Student: How does a binder grip an exposed strand, where polar backbone groups need hydrogen-bond partners and neighboring greasy side chains need cover? This site belongs to an AMP-dependent synthetase/ligase domain-containing protein from Agaricomycetes.

Target: MEAGYHSTALTSHYNPLTIEEERKQGRLPQGEVCIRGLSVTKGYYKRPDLNEDPTIFTEDGWLRTGDVGQWNLDGTLSLVDRVKNLVKLQGGEYIALERLESTYKSCNYVANICVYASQDAKQPIAVVIPHEGTDASKSLADLCLDPKVAQVVLKECNAIGKKNGFQPMQILQAVILTPAEWTSENALVTAAQKIQRAKIKEVFADEIKNAYKDG

Starting minibinder: GRVKLAREQPEVPAPGTDELEEVDVDIELDPDPETGKAPITLVFVNTDDPYTPVNTFDADEQLSRVNAYNPDGRKVMNVEIKLLGYDEIASS

Predicted structure:
Amino acid sequence: MEAGYHSTALTSHYNPLTIEEERKQGRLPQGEVCIRGLSVTKGYYKRPDLNEDPTIFTEDGWLRTGDVGQWNLDGTLSLVDRVKNLVKLQGGEYIALERLESTYKSCNYVANICVYASQDAKQPIAVVIPHEGTDASKSLADLCLDPKVAQVVLKECNAIGKKNGFQPMQILQAVILTPAEWTSENALVTAAQKIQRAKIKEVFADEIKNAYKDG
Amino acid sequence: GRVKLAREQPEVPAPGTDELEEVDVDIELDPDPETGKAPITLVFVNTDDPYTPVNTFDADEQLSRVNAYNPDGRKVMNVEIKLLGYDEIASS
């Protein structure tokens, strides 16, 4: 029985900076981790119909993993995000929404956060559940209605982003405060307590549209 | 996080079943908790043979080649790993 992968091995790379220049700047490119298997013994074949599905294989036969990684100089990988969490902004830059959420959630005012960006935006926005204040005379709902509170949360999140090396397209344009809990009962988080971005986007669609329109 | 990759689909389903025998190669990433870096390890599923994977990373091509060798020292498999740039992700 013959076994093995048959694939077209195409290797063509270009880089706007030389690898040495990127190495000196401490940056190696990020991208989707892709794998290609070649057998040096005859016998493994890939099916041609799988090569026609661009969500599974690239045009030249690389299996797409759906993970975004970055090479380290010692040949290991650092995993950054999932492809499904990438959004392309107006200037052609990509942002990884889950990475932004992880960093911004370290803000002391943020109890939970969902970052969103429209495809044509210059910057993302966030829907934030703030922490309750120490002032017992103000409810969380009252805090979320106060534009001064939203401005404080925005400034503090963005200060954290800048300290973490975020570029201008990763900085939040606005925050939308909500007192509403995100639970598995209202389908805004999974049973594992991961946010459900598509549902949160649906619930806050009008607020998101207004945040982008005119702050 | 851990990545499990690469599965060969059967070309023709066997009569009376919907599936043919699968041959798997898993790529396991086991990040060092201190550094976050993961070496690349191939795990060959569905084989009795002991294979030795050897990873060679080329920083200039930004490509990892992992070769598997049988006990006789012959290369029996080559796996290549690259990163698909963001613009190429969007064109699919």

Tutor: The binder lays a strand alongside target residues 32 to 38, pairing backbone with backbone, and packs side chains around it. All structures and binding outcomes here are computed, and none is measured. Each trial is compared with the working design, the best so far, and only improvements carry forward.

Student: Binder helix residue A90 grazes target Y94. What does the mutation A90E do?

Tutor: The predicted effect is neutral. E90 makes a salt bridge with target K88 and a hydrogen bond to Y94, which may only repay the cost of shedding water.

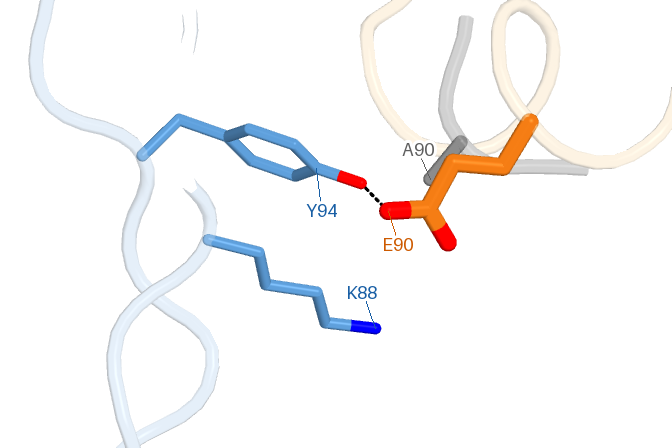
A90E beside target K88 and Y94, with the old side chain gray, the new one orange and target residues blue. Only one of the repeated predictions is pictured each time, with dashes for its possible hydrogen bonds; the discussion ignores those that don't recur across predictions.

Student: Binder loop residue A59 lightly brushes target R23. What about A59G?

Tutor: It is expected to be a far weaker binder, and has no reliable placement. That faint contact hardly explains it; glycine may loosen the loop.

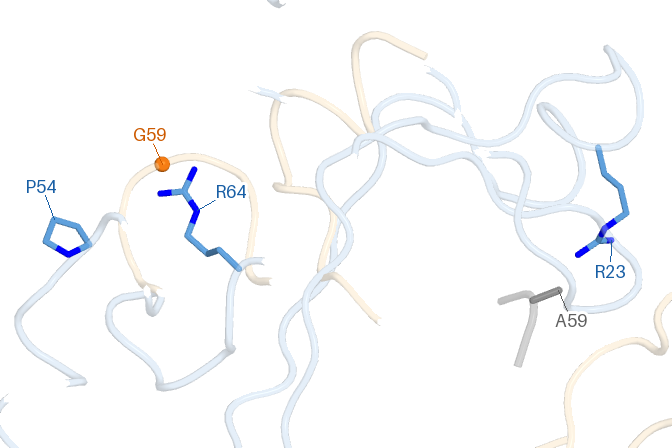
A59G laid onto the earlier pose, with target R23, P54 and R64.

Student: And V23M, where a binder strand rests against target Y44?

Tutor: It comes out about level in the prediction. The binder shifts and M23 finds no lasting partner, so the valine's contact seems dispensable.

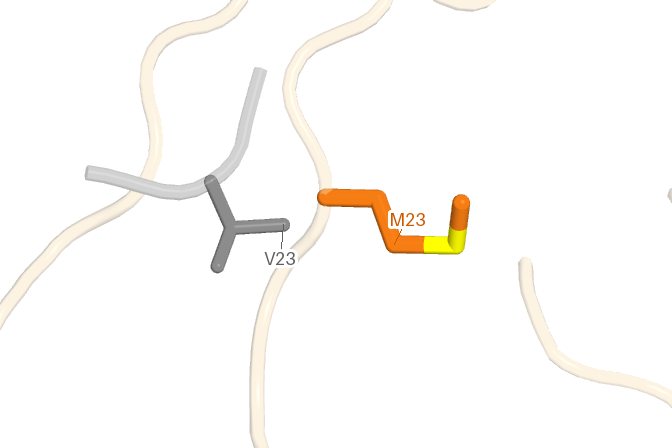
V23M, with the old binder laid onto the new pose.

Student: M77, on the binder's pairing strand, skims target L38, S39 and Y44. How does M77F fare?

Tutor: It comes out ahead in the prediction and joins the working design. F77 has no steady target contact to explain that. The binder shifts, however, and its A6 backbone gains a hydrogen bond to target S39, so the benefit may be indirect.

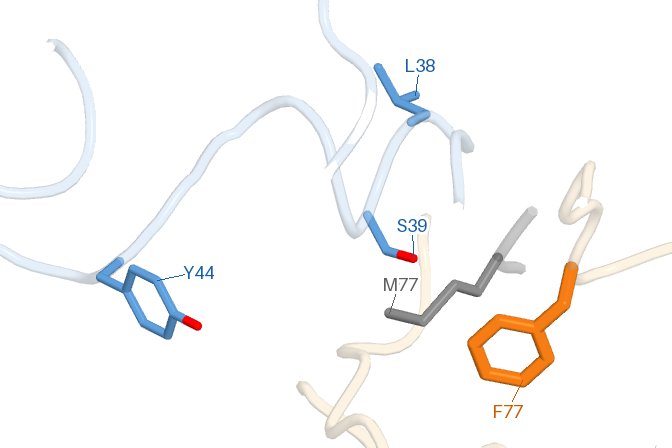
M77F with target L38, S39 and Y44.

Student: Binder S92, at the chain's end, hydrogen-bonds to target R64. What follows from S92M?

Tutor: The predicted effect is negative. M92 lies against target T58 and R64, but the pose moves, and both that hydrogen bond and binder A6's disappear. The packing probably fails to compensate.

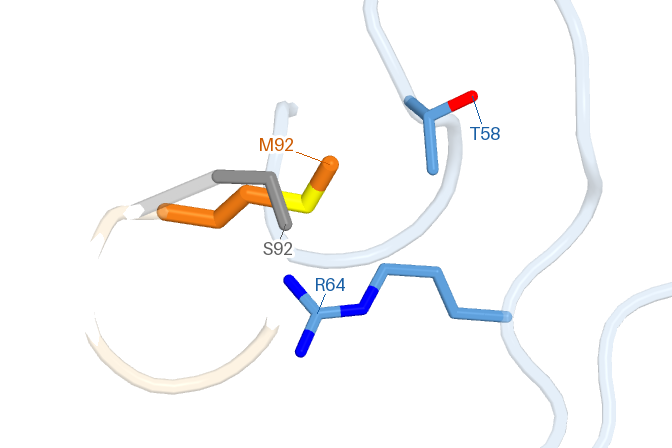
S92M with target T58 and R64.

Student: What of P31L, in a binder loop that just reaches target L79?

Tutor: It is less likely to bind, by the model. The pose shifts, and L31 holds no steady contact. Proline's rigidity may help shape this loop.

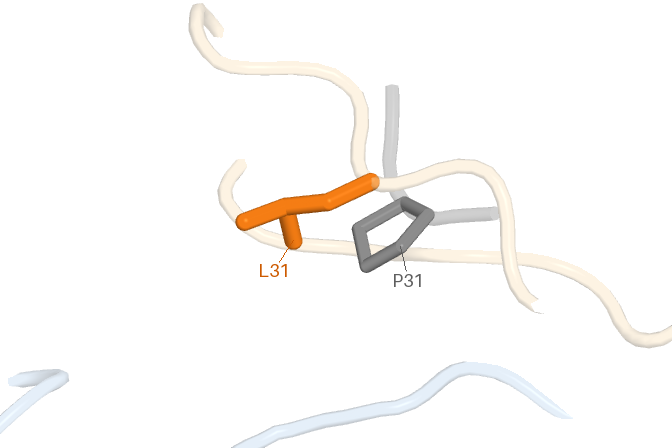
P31L, with the old binder superimposed on the new pose.

Student: Binder loop residue K37 leans on target N72 and forms a salt bridge with D74. What happens with K37E?

Tutor: It comes out far behind in the prediction. E37 has no stable partner, and the displaced binder loses the packing of L29 on target L77 and I40 on target W71. Repulsion from D74 is a plausible cause.

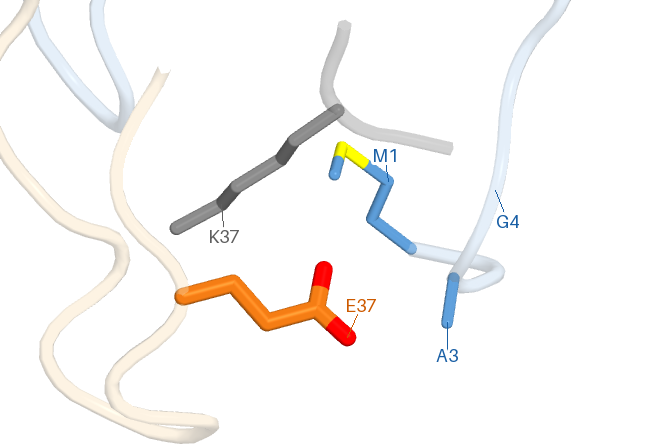
K37E, with the old binder laid onto the new pose, and target M1, A3 and G4.

Student: And K37Q, replacing that same lysine with an uncharged side chain?

Tutor: It is expected to be a weaker binder. Q37 only skims the target around N72 and D74 in a shifted pose. Removing an attraction seems less costly than reversing it.

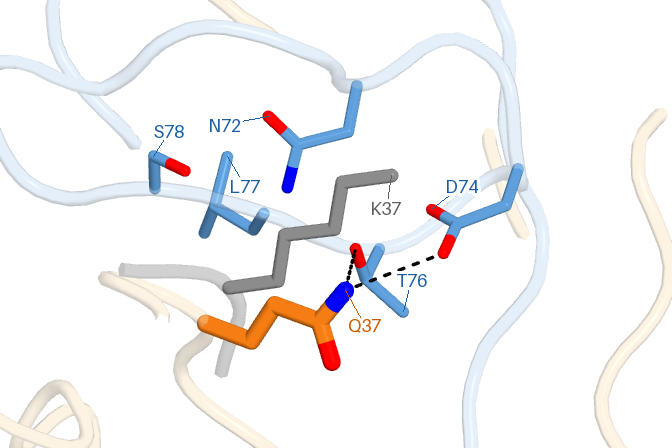
K37Q with target N72, D74, T76, L77 and S78.

Student: E8, on the binder's first strand, scarcely meets target L38 and S39. What does E8M do?

Tutor: The predicted effect is positive, so it enters the working design. M8 nestles against target I35, R36, G37 and Y45. The binder resettles, with Q9 and E11 gaining backbone hydrogen bonds to target Y45 and S39. A flexible, nonpolar chain probably tolerates burial here better than a carboxylate.

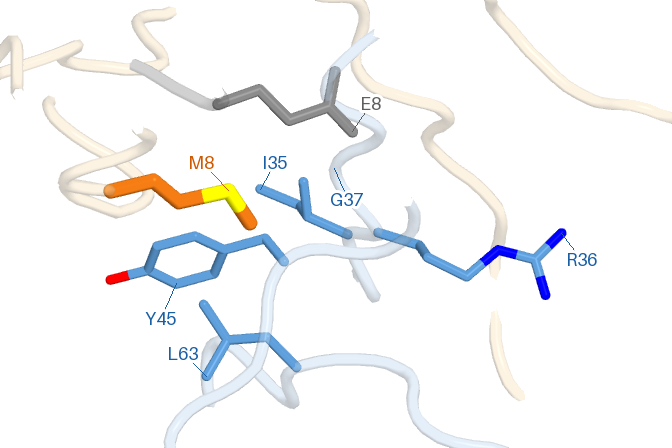
E8M, with the old binder laid onto the new pose, and target I35, R36, G37 and Y45.

Student: Binder K37 now rests on target N72 without its salt bridge. How about K37H?

Tutor: The prediction is essentially unchanged, so lysine stays. H37 keeps that contact and adds a hydrogen bond to N72. With the salt bridge already absent, lysine's charge may matter less.

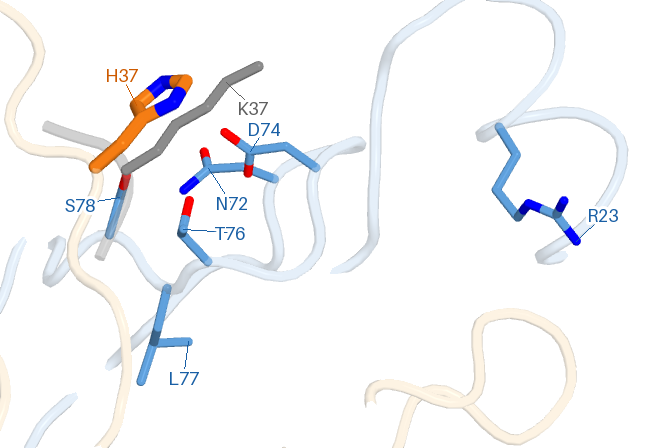
K37H with target N72, D74 and their neighbors.

Student: What if binder M8, against target I35, R36, G37 and Y45, takes the mutation M8V?

Tutor: It comes out behind in the prediction. V8 meets target V40 instead, and the shifted binder loses those Q9 and E11 backbone bonds. Being nonpolar seems insufficient without methionine's reach.

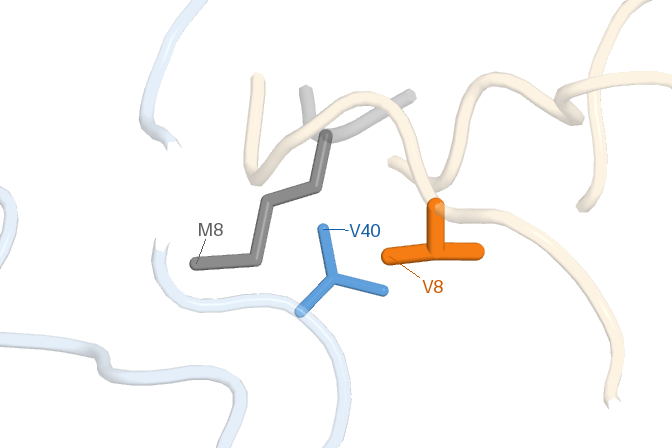
M8V, with the old binder laid onto the new pose, and target V40.

Student: Binder helix residue Y86 hydrogen-bonds to target Q30 and sits against G31, V68, L86 and Y94. What about Y86F?

Tutor: It is about as likely to bind, by the model. The Q30 contact goes and the pose shifts, but the ring keeps its other partners, suggesting that the hydroxyl adds little.

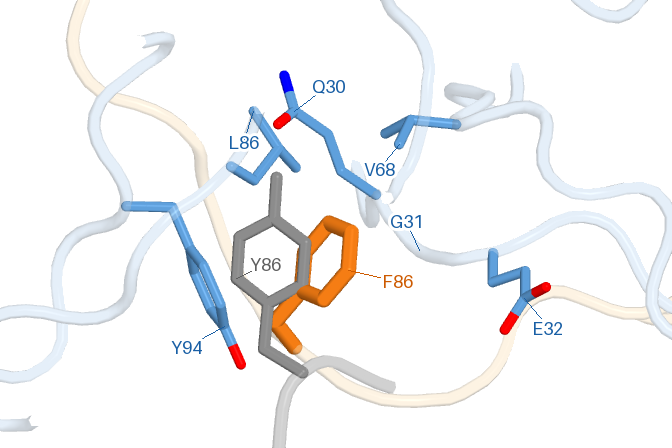
Y86F with target Q30, G31, V68, L86 and Y94.

Student: Binder E80 pairs backbones with target R36, forms a salt bridge with it, and touches W62. And E80Q?

Tutor: The predicted effect is neutral. Q80 preserves the pairing and packing, and a hydrogen bond to R36 apparently substitutes for the salt bridge.

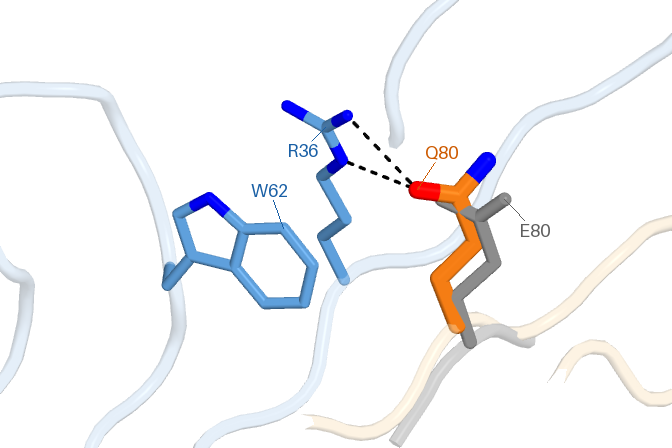
E80Q with target R36 and W62.

Student: Along that strand, binder K82 pairs with target C34 and lies against W62. What does K82R change?

Tutor: Little, in the prediction. Despite a shifted pose, R82 keeps both contacts, so either long side chain seems adequate.

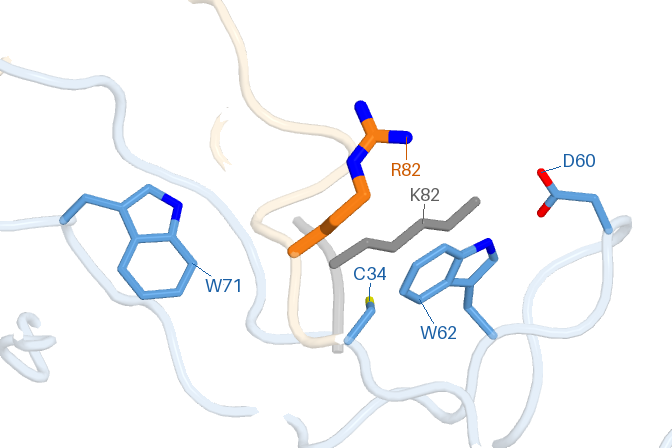
K82R with target C34, D60, W62 and W71.

Student: Binder strand residue I27 presses on target I35. How does I27E fare?

Tutor: It is far less likely to bind, by the model, and no dependable pose emerges. Burying a charge against that greasy side chain is the likely problem.

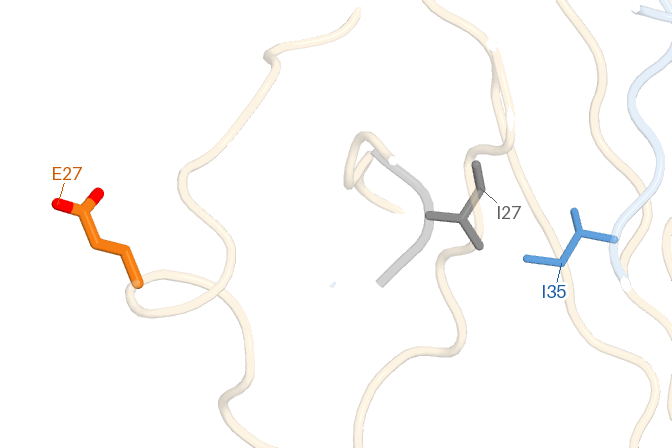
I27E laid onto the earlier pose, with target I35.

Student: And S64L, where a binder strand touches target W71?

Tutor: The prediction is roughly a tie. L64 still touches W71, while the shifted binder trades contacts elsewhere. The extra bulk brings no evident benefit.

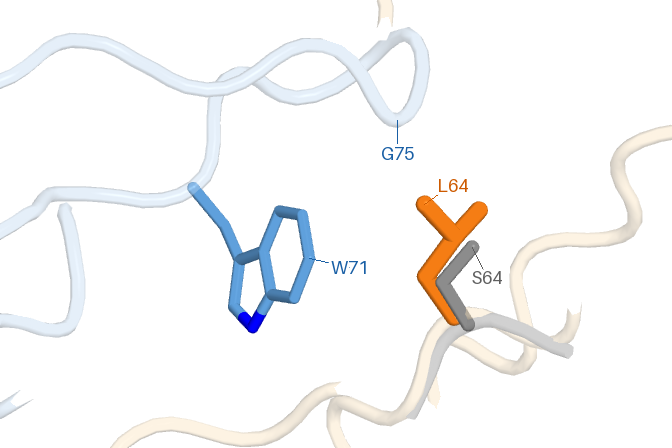
S64L with target W71 and G75.

Student: Nearby, binder Q62 touches target P29 and has a backbone hydrogen bond with W71. What about Q62L?

Tutor: It is expected to be a weaker binder. L62 keeps neither contact, and binder M8 slips off target I35, R36 and Y45. Glutamine may help hold the whole binder in position.

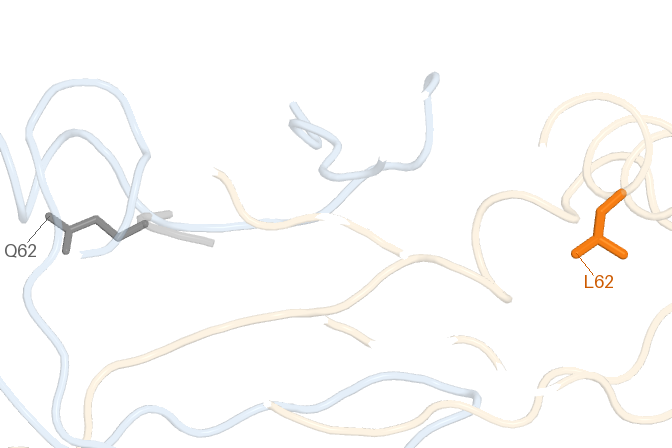
Q62L, with the old binder superimposed on the new pose.

Student: Binder strand residue F57 lies against target W71 and G75. What does F57W do?

Tutor: It is expected to be a stronger binder and becomes the working design. W57 has the same partners, so the contacts alone do not explain the gain. Its larger ring may cover them more fully.

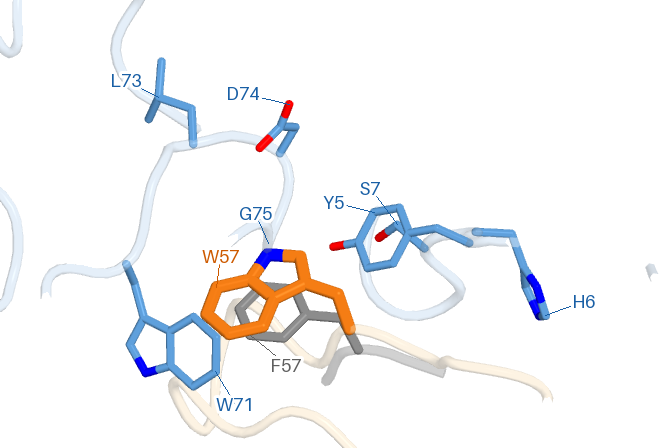
F57W with target W71, G75 and surrounding residues.

Student: Which design is best overall?

Tutor: The one carrying M77F, E8M and F57W, which comes out far ahead of the start in the prediction, with a confidently modelled interface.

Its sequence: GRVKLARMQPEVPAPGTDELEEVDVDIELDPDPETGKAPITLVFVNTDDPYTPVNTWDADEQLSRVNAYNPDGRKVFNVEIKLLGYDEIASS

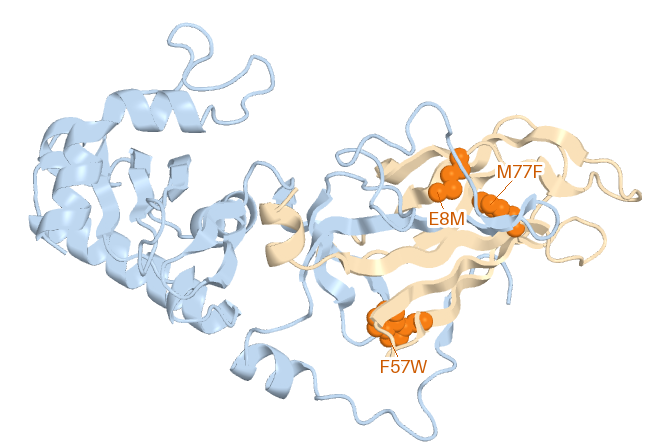
The final complex, with the target pale blue, the binder pale orange and side chains that differ from the start as orange spheres.

Student: So what does this target want from a binder?

Tutor: The predictions favor a paired strand, with binder V76, N78, E80, K82 and L84 bonding to the target's backbone, surrounded by nonpolar packing. Near target I35, that means a long, flexible side chain at binder position 8 and a hydrophobic one at 27. Around target W71, it means binder I40, I81 and L83, a large aromatic at 57 and glutamine at 62. Phenylalanine is favored at binder 77, where it ends up against target G37, L38 and S39, and either tyrosine or phenylalanine serves at 86.

The predictions argue against negative charge at binder 27 or 37, valine at 8, leucine at 62, methionine at 92, and the loop mutations A59G and P31L. They also give little reason to add a salt bridge or hydrogen bond for its own sake.